Q: The target is a transcriptional regulator of the Spx/MgsR family from Bacillota, possibly a single domain of it: MKALLIGYKSCSTCKKTEKFLEEKKIDYKFQDVKEEKPEKDQIKDLYEKSGLEIKKFFNTSGQIYRKLNLKDKLKDMTEDEKLDLLASDGMLLKRPILVYGDDVVVGRLNIEKYFEK

The starting binder is a nanobody, numbered sequentially along its chain: EVQLVESGGGLVQPGGSLRLSCAASGRTSNTVFMGWYRQAPGKGRELVAGILSTGLILGYADSVKGRFTISRDNAKNTLYLQMNSLRPEDTAVYYCAFIAYLEDDDSDDLVEYWGQGTLVTVSS

This is the structural model for those sequences.
């Protein structure tokens, strides 16, 4: 079974996660959020499968998130508008994200924990 | 580098309308956000309306909702603000701003470009 790891190629957390998957011999494909920007349908699928609140998919520490003051703007947006926003720029998406079978796991530490079950 | 030039300001009576334009020149391909800001006398600069490079409108200030409409023409590289039902409290210098990535691809460093502003005065 082949995993999908969604991330940013220059992100240290994403690089650490790739190394973890390789050491565990997990077969995976890497999708770069800038080179292969996730589209709205993909993000909606990730969100629905994850069971997480949509706010968990935002890269709240990112420069674009802070520069656009999204913390204040998100509270006035519908779920559909938030999906559109996440699809507008891959640097807004929280990373890394693992897709493995029907499971969607967000964040390096959660991904490592997922494989230690 | 991006250069921004606003136009369309002026004196208008309450209830009137104005359309602001922001003509952009230079490299705009790395732009992620375009917005109109305003600064009233004695106040800080506030975001009035914003639009993402994808065309997604990123909110309006509560005070202008239903009255102002942001739009853009990609072919003319121009950002617009249609201002209807103008009120005296809309009096301000209006600024166009573009936020862009500093480099192509692999960078998340951002730069802001600002116009010189255009004065809108709403008075009887």
């Amino acid at each position: 079974m082949k995993a999908l790891l969604i991330g940013y190629k220059s992100c240290s957390t994403c690089k650490k996660t790739e190394k973890f998957l390789e050491e565990k011999k997990i077969d995976y494909k890497f999708q770069d959020v800038k080179e292969e920007k996730p589209e709205k349908d993909q993000i909606k699928d990730l969100y629905e499968k994850s069971g997480l609140e949509i706010k968990k998919f935002f890269n709240t520490s990112g420069q674009i998130y802070r520069k656009l003051n999204l913390k204040d703007k998100l509270k006035d947006m519908t779920e559909d508008e938030k999906l559109d926003l996440l699809a507008s720029d891959g640097m807004l998406l929280k990373r890394p994200i693992l897709v493995y079978g029907d499971d969607v796991v967000v964040g390096r530490l959660n991904i490592e924990k997922y494989f230690e079950k | 580098e991006v250069q921004l030039v606003e136009s369309g300001g002026g004196l208008v009576q309450p209830g009137g309308s104005l359309r602001l334009s922001c003509a952009a020149s230079g490299r705009t391909s790395n732009t992620v956000f375009m917005g109109w800001y305003r600064q009233a006398p004695g106040k800080g600069r506030e975001l009035v309306a914003g639009i993402l490079s994808t065309g997604l409108i990123l909110g309006y200030a509560d005070s202008v909702k239903g009255r102002f409409t942001i739009s853009r023409d990609n072919a003319k590289n121009t950002l617009y603000l249609q201002m209807n039902s103008l009120r005296p409290e809309d009096t301000a210098v209006y600024y166009c701003a573009f936020i862009a990535y500093l480099e192509d691809d692999d960078s998340d460093d951002l730069v802001e470009y600002w116009g010189q502003g255009t004065l809108v005065t709403v008075s009887s």

How does it sit?

A: The binder's CDR1 and CDR2 rest against a helical patch that includes target I64, L68, L70 and L85. CDR3 reaches target Q63, K67, D89 and M91, and the loops bearing Y8, K9 and K34. All structures and outcomes here come from computation, not experiment.

Q: The first candidate combines N30R in CDR1 with D105E and D108E in CDR3. N30 has no steady contact, D105 makes a backbone hydrogen bond with target K34, and D108 meets Q63 and M91. Is the effect on affinity positive, negative or null?

A: Predicted positive, so this becomes the running best. E108 keeps only M91, E105 has no steady partner, and R30 lies near the like-charged K34. These contacts don't explain the gain.

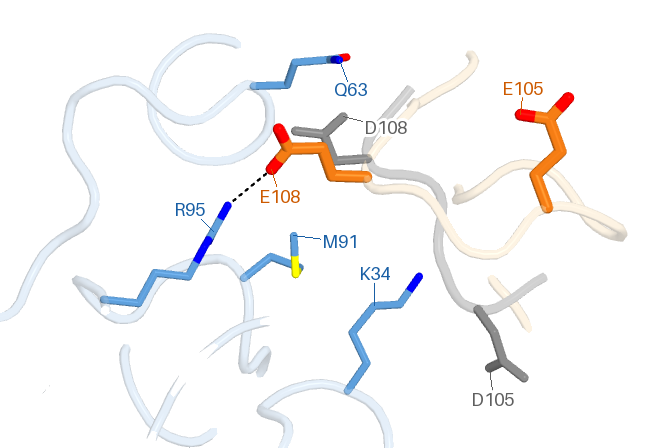
D108E and D105E near target K34, Q63, M91 and R95, with old side chains gray, new ones orange and target residues blue. Each close-up shows one of several predicted models, with close polar atoms joined by dashes; the text follows the consensus of the predictions, so the two can differ.

Q: L56 in CDR2 lies against target D84 and L85, D106 has a backbone bond to Y8, and E108 touches M91. Does binding get worse or better with L56Y, D106E and E108P?

A: Far worse, the prediction says, with no reliable placement on the target. Proline might distort CDR3, but no substitution is isolated.

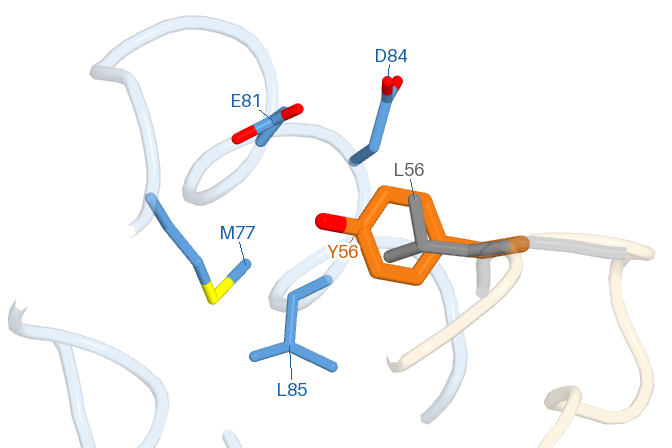
L56Y beside target M77, E81, D84 and L85.

Q: L52 in CDR2 grazes target L68, L85 and S88, L110 covers Q63, I64 and K67, and E112 forms a salt bridge with K67. How does the L52T, L110R, E112W candidate compare with the running best?

A: It is expected to bind far more weakly, and its position is uncertain. Removing an acid and adding a positive charge beside K67 may contribute.

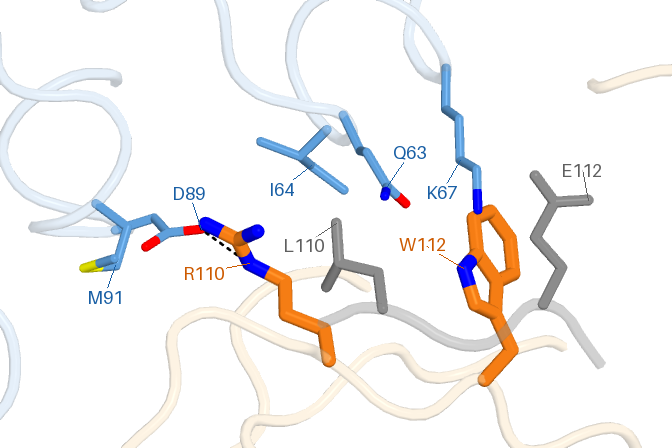
L110R and E112W near target Q63, I64 and K67.

Q: Is L52M alone, replacing that lightly touching leucine, worse at binding?

A: No, it's predicted to be better, and it is carried forward. M52 settles against target L68 and S88, its longer, flexible side chain probably filling space that leucine leaves. In CDR3, D104 gains a backbone bond to K34 and E105 a salt bridge to K9, though near the like-charged E35.

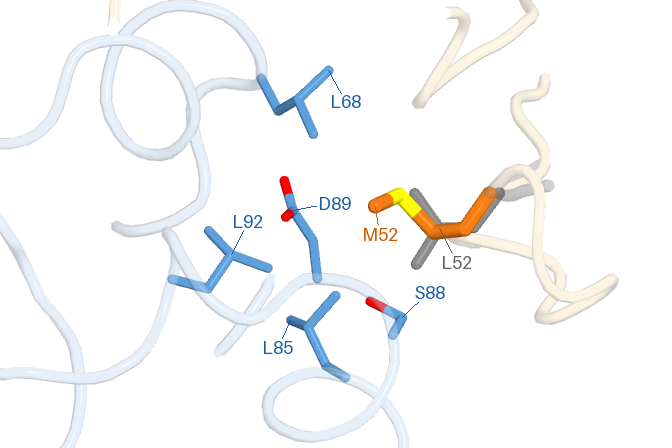
L52M among target L68, L85 and S88.

Q: D109 hydrogen-bonds to target Q63, and L110 covers Q63, I64 and K67. Is binding preserved, improved or reduced following D109N and L110N?

A: Preserved in the model, so the running best stands. N109 only brushes Q63, but N110 hydrogen-bonds to Q63 and K67 and still touches I64, perhaps compensating.

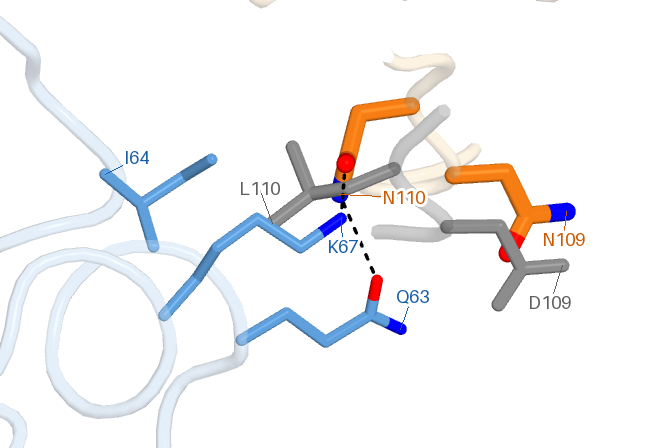
L110N and D109N beside target Q63, I64 and K67.

Q: E108 now lies against target Y8 and M91 and forms a salt bridge with R95. What effect does E108F have on affinity?

A: A negative one, as computed. F108 keeps Y8 and M91 but cannot pair with R95, and the bonds from D104 to K34 and E105 to K9 disappear too. The acid probably helps anchor CDR3.

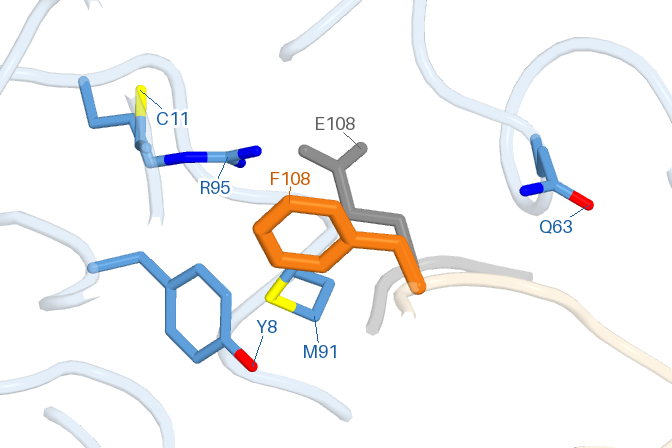
E108F among target Y8, M91 and R95.

Q: I99 in CDR3 rests on target K67. Does I99Y make binding worse or better?

A: Most likely neither, by prediction, and I99 stays. The ring also reaches L68, while D104 loses its bond to K34, which may offset that.

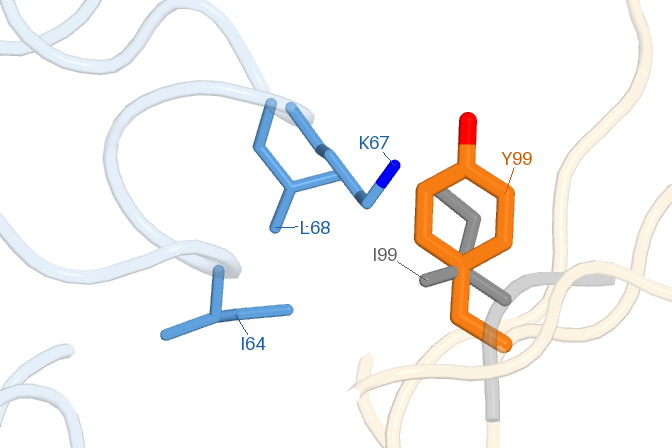
I99Y near target I64, K67 and L68.

Q: F33 in CDR1 sits on target L68, D104 bonds to K34, and E108 meets Y8, M91 and R95. Describe how the F33Y, D104E, E108N candidate binds.

A: Much more weakly than the running best, the model suggests, and no dependable complex emerges. Losing the charge that pairs with R95 is one possible cause among the three changes.

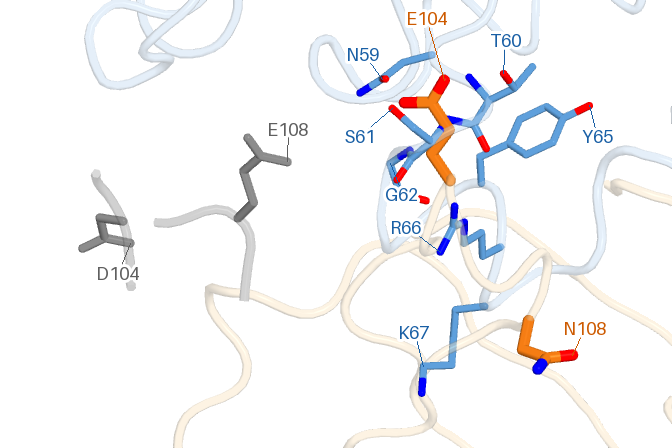
E108N and D104E overlaid on the earlier design's pose, with target N59 to G62 and Y65 to K67.

Q: Next are F33T, D106R and S107Y. F33 touches target L68, D106 hydrogen-bonds to Y8 and S10, and S107 has backbone bonds to Y8 and K34. Is this candidate worse?

A: Yes, predicted far worse, without a trustworthy binding mode. Threonine may leave L68 uncovered, or the bulkier residues may not fit beside the target's loops.

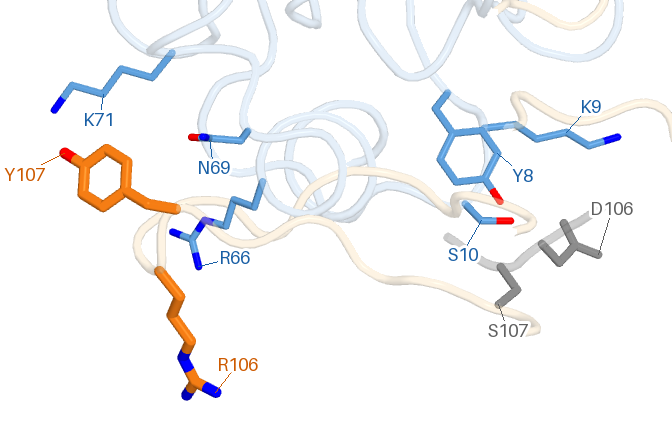
S107Y and D106R overlaid on the earlier design's pose, with target Y8, K9, S10, R66, N69 and K71.

Q: V32 in CDR1 touches target I64, and D106 bonds to Y8 and S10. Do V32I and D106G preserve, improve or reduce binding?

A: They are expected to preserve it and aren't adopted. I32 still meets I64, and G106 loses S10 but keeps the backbone bond to Y8, suggesting that the aspartate side chain is dispensable.

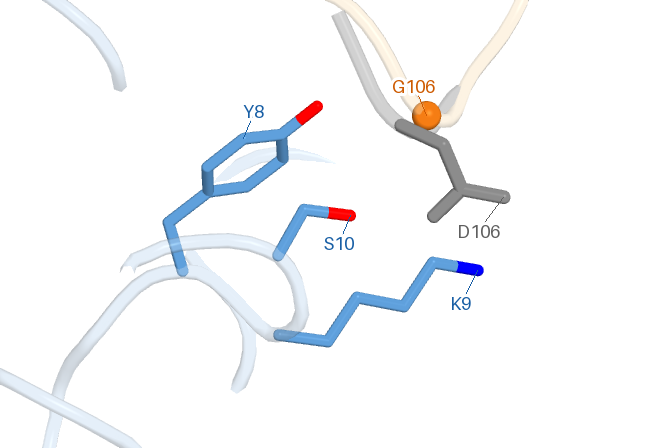
D106G beside target Y8, K9 and S10.

Q: Y101 in CDR3 hydrogen-bonds to target D89 and lies against it and M91, while E108 pairs with R95. Is the effect of Y101L with E108L positive, negative or null?

A: Strongly negative in the prediction. L101 touches only I64, and L108 keeps Y8 and M91 without the salt bridge. R30 picks up D89, but D104 and E105 lose their partners. Leucine side chains offer no polar bonds, which likely matters here.

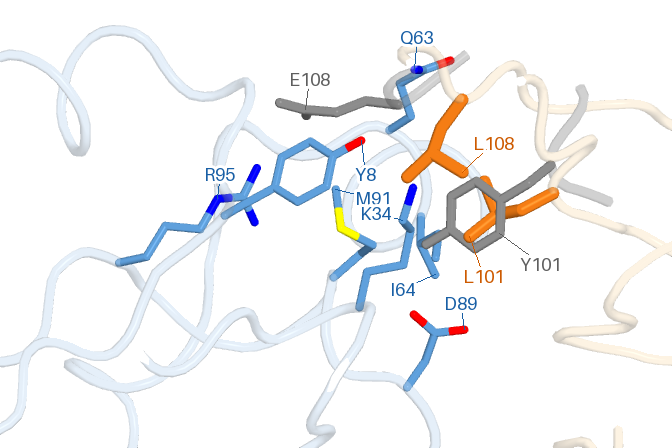
E108L and Y101L near target Y8, I64, D89, M91 and R95.

Q: V32 touches target I64, and E112 pairs with K67. Does binding get worse or better with V32F and E112L?

A: Far worse, as modelled. F32 still meets I64, but L112 has no steady contact and the nanobody shifts, loosening CDR3 from K9 and K34. Crowding by the ring or the lost salt bridge could be responsible.

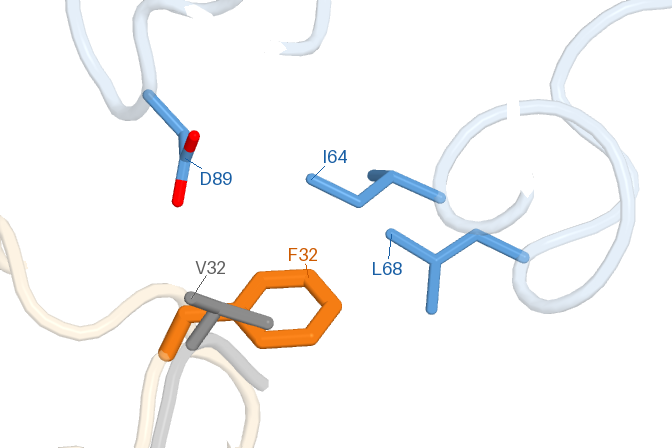
V32F near target I64, L68 and D89.

Q: L58 in CDR2 nestles against target L68, L70 and K73. How does L58I compare with the running best?

A: Its predicted binding is far weaker. I58 only skims L68 and L70, and the D104 and E105 bonds are lost. Isoleucine is just as hydrophobic but branches nearer the backbone, so shape seems decisive.

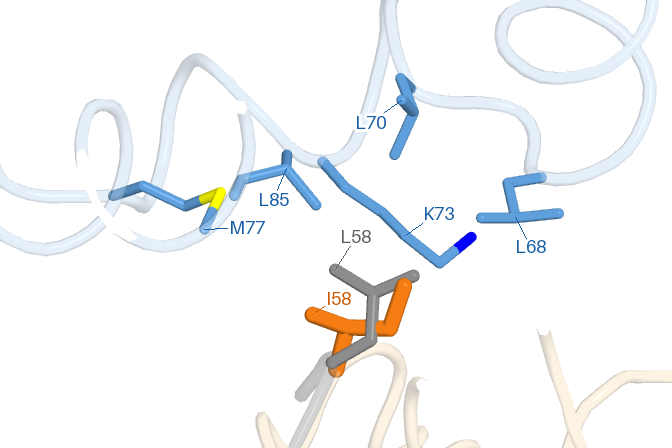
L58I facing target L68, L70 and K73.

Q: L58E changes the same leucine, together with D106N and D109S, where the aspartates bond to target Y8 and S10, and to Q63, respectively. Is this candidate worse?

A: Yes, far worse by prediction, with no convincing placement. A charge against the target's leucines is the likeliest cause, since positions 106 and 109 have tolerated other changes.

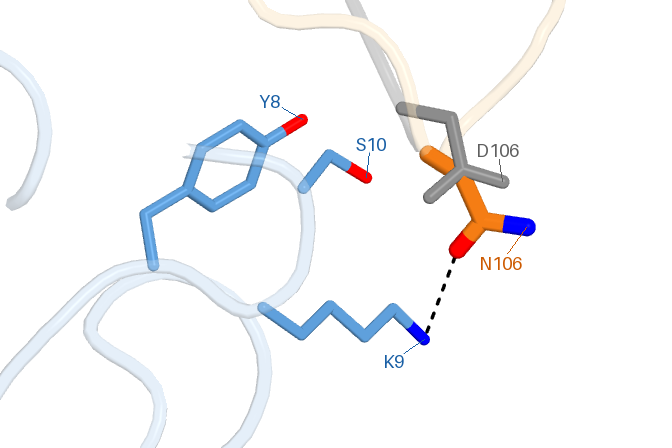
D106N beside target Y8, K9 and S10.

Q: L56 touches target D84 and L85, and D106 bonds to Y8 and S10. Is binding preserved, improved or reduced following L56F and D106E?

A: Improved, the computation indicates, making this the running best. F56 extends to M77 and E81 while keeping D84 and L85, and E106 only grazes Y8 and S10. The ring's broader coverage probably drives the gain, though it isn't tested alone. This also points to L56Y or E108P as the earlier candidate's problem.

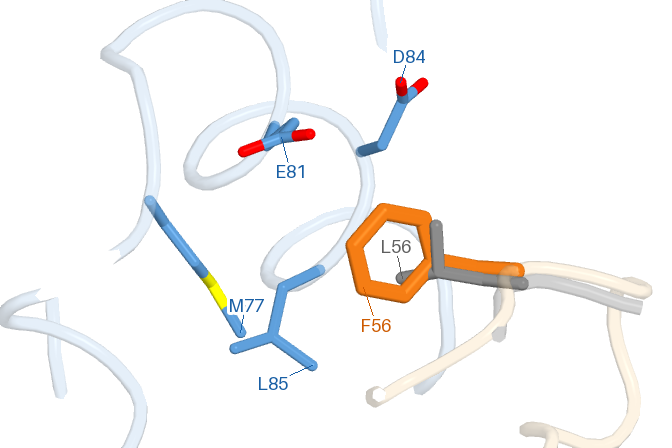
L56F against target M77, E81, D84 and L85.

Q: Y101 meets target K34, D89 and M91, E103 has a backbone bond to K34, and E105 pairs with K9 near E35. What is the effect of Y101W, E103H and E105G?

A: Null, as predicted, so they aren't kept. W101 retains tyrosine's contacts, including the D89 hydrogen bond, and adds I64. H103 and D104 lose K34, while G105 trades the salt bridge and nearby repulsion for backbone bonds to Y8 and K34. These may balance out.

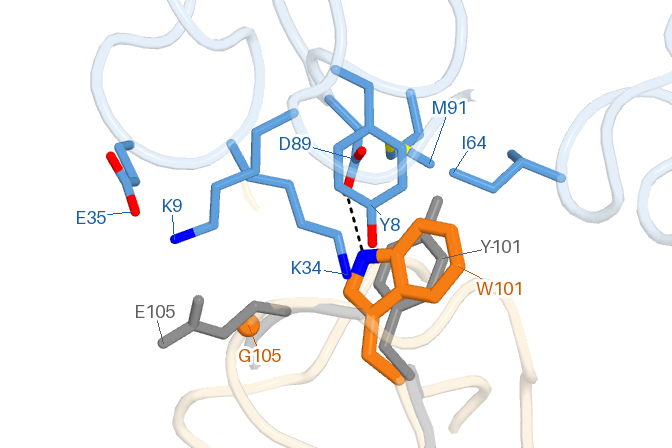
Y101W and E105G near target Y8, K9, K34, E35, I64, D89 and M91.

Q: I99 still rests on target K67. Is binding worse or better with I99L?

A: Neither, in the model. L99 adds L68 and L110 gains a backbone bond to Q63, but E112 fits less closely against K67. Position 99 appears tolerant.

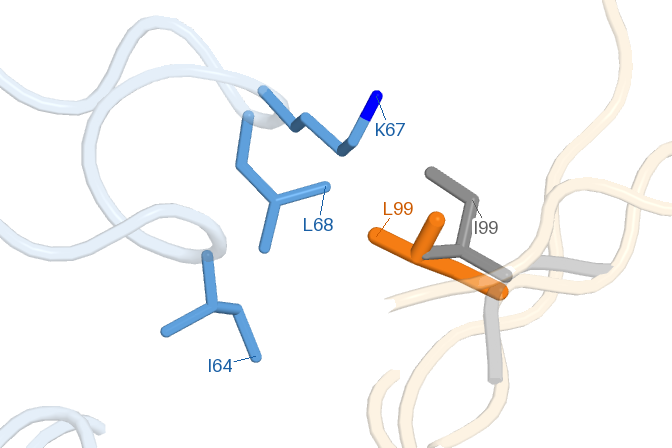
I99L near target I64, K67 and L68.

Q: Which design is best overall?

A: The one carrying N30R, L52M, L56F, D105E, D106E and D108E. It has a confidently modelled interface and is predicted to bind far better than the start: EVQLVESGGGLVQPGGSLRLSCAASGRTSRTVFMGWYRQAPGKGRELVAGIMSTGFILGYADSVKGRFTISRDNAKNTLYLQMNSLRPEDTAVYYCAFIAYLEDEESEDLVEYWGQGTLVTVSS

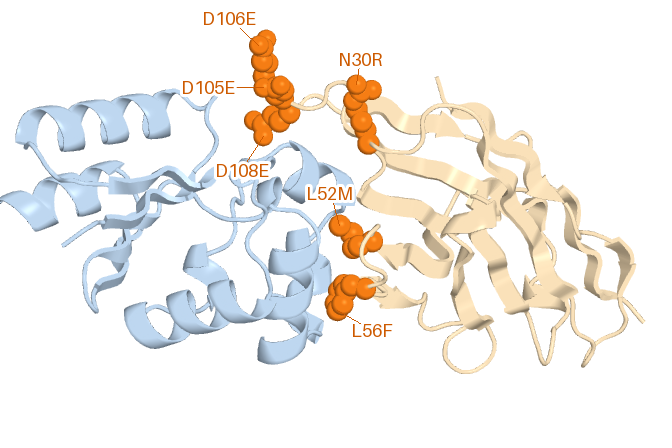
The final complex, with the target pale blue, the binder pale orange and side chains that differ from the start as orange spheres.

Q: What does this target want from a binder?

A: The predictions favor well-fitted hydrophobic side chains in CDR2: methionine at 52 against target L68 and S88, phenylalanine at 56 over M77 and L85, and leucine at 58 against L68 and L70. In CDR3 they favor an aromatic hydrogen-bond donor at 101 for D89, and glutamates at 108 and 112 for R95 and K67. Binder positions 99, 105, 106, 109 and 110 allow some variation.

They argue most directly against isoleucine at 58 and phenylalanine at 108. Evidence from combined substitutions also cautions against a charge at 58, bulk at 32, replacing F33, or removing the acids that face R95 and K67.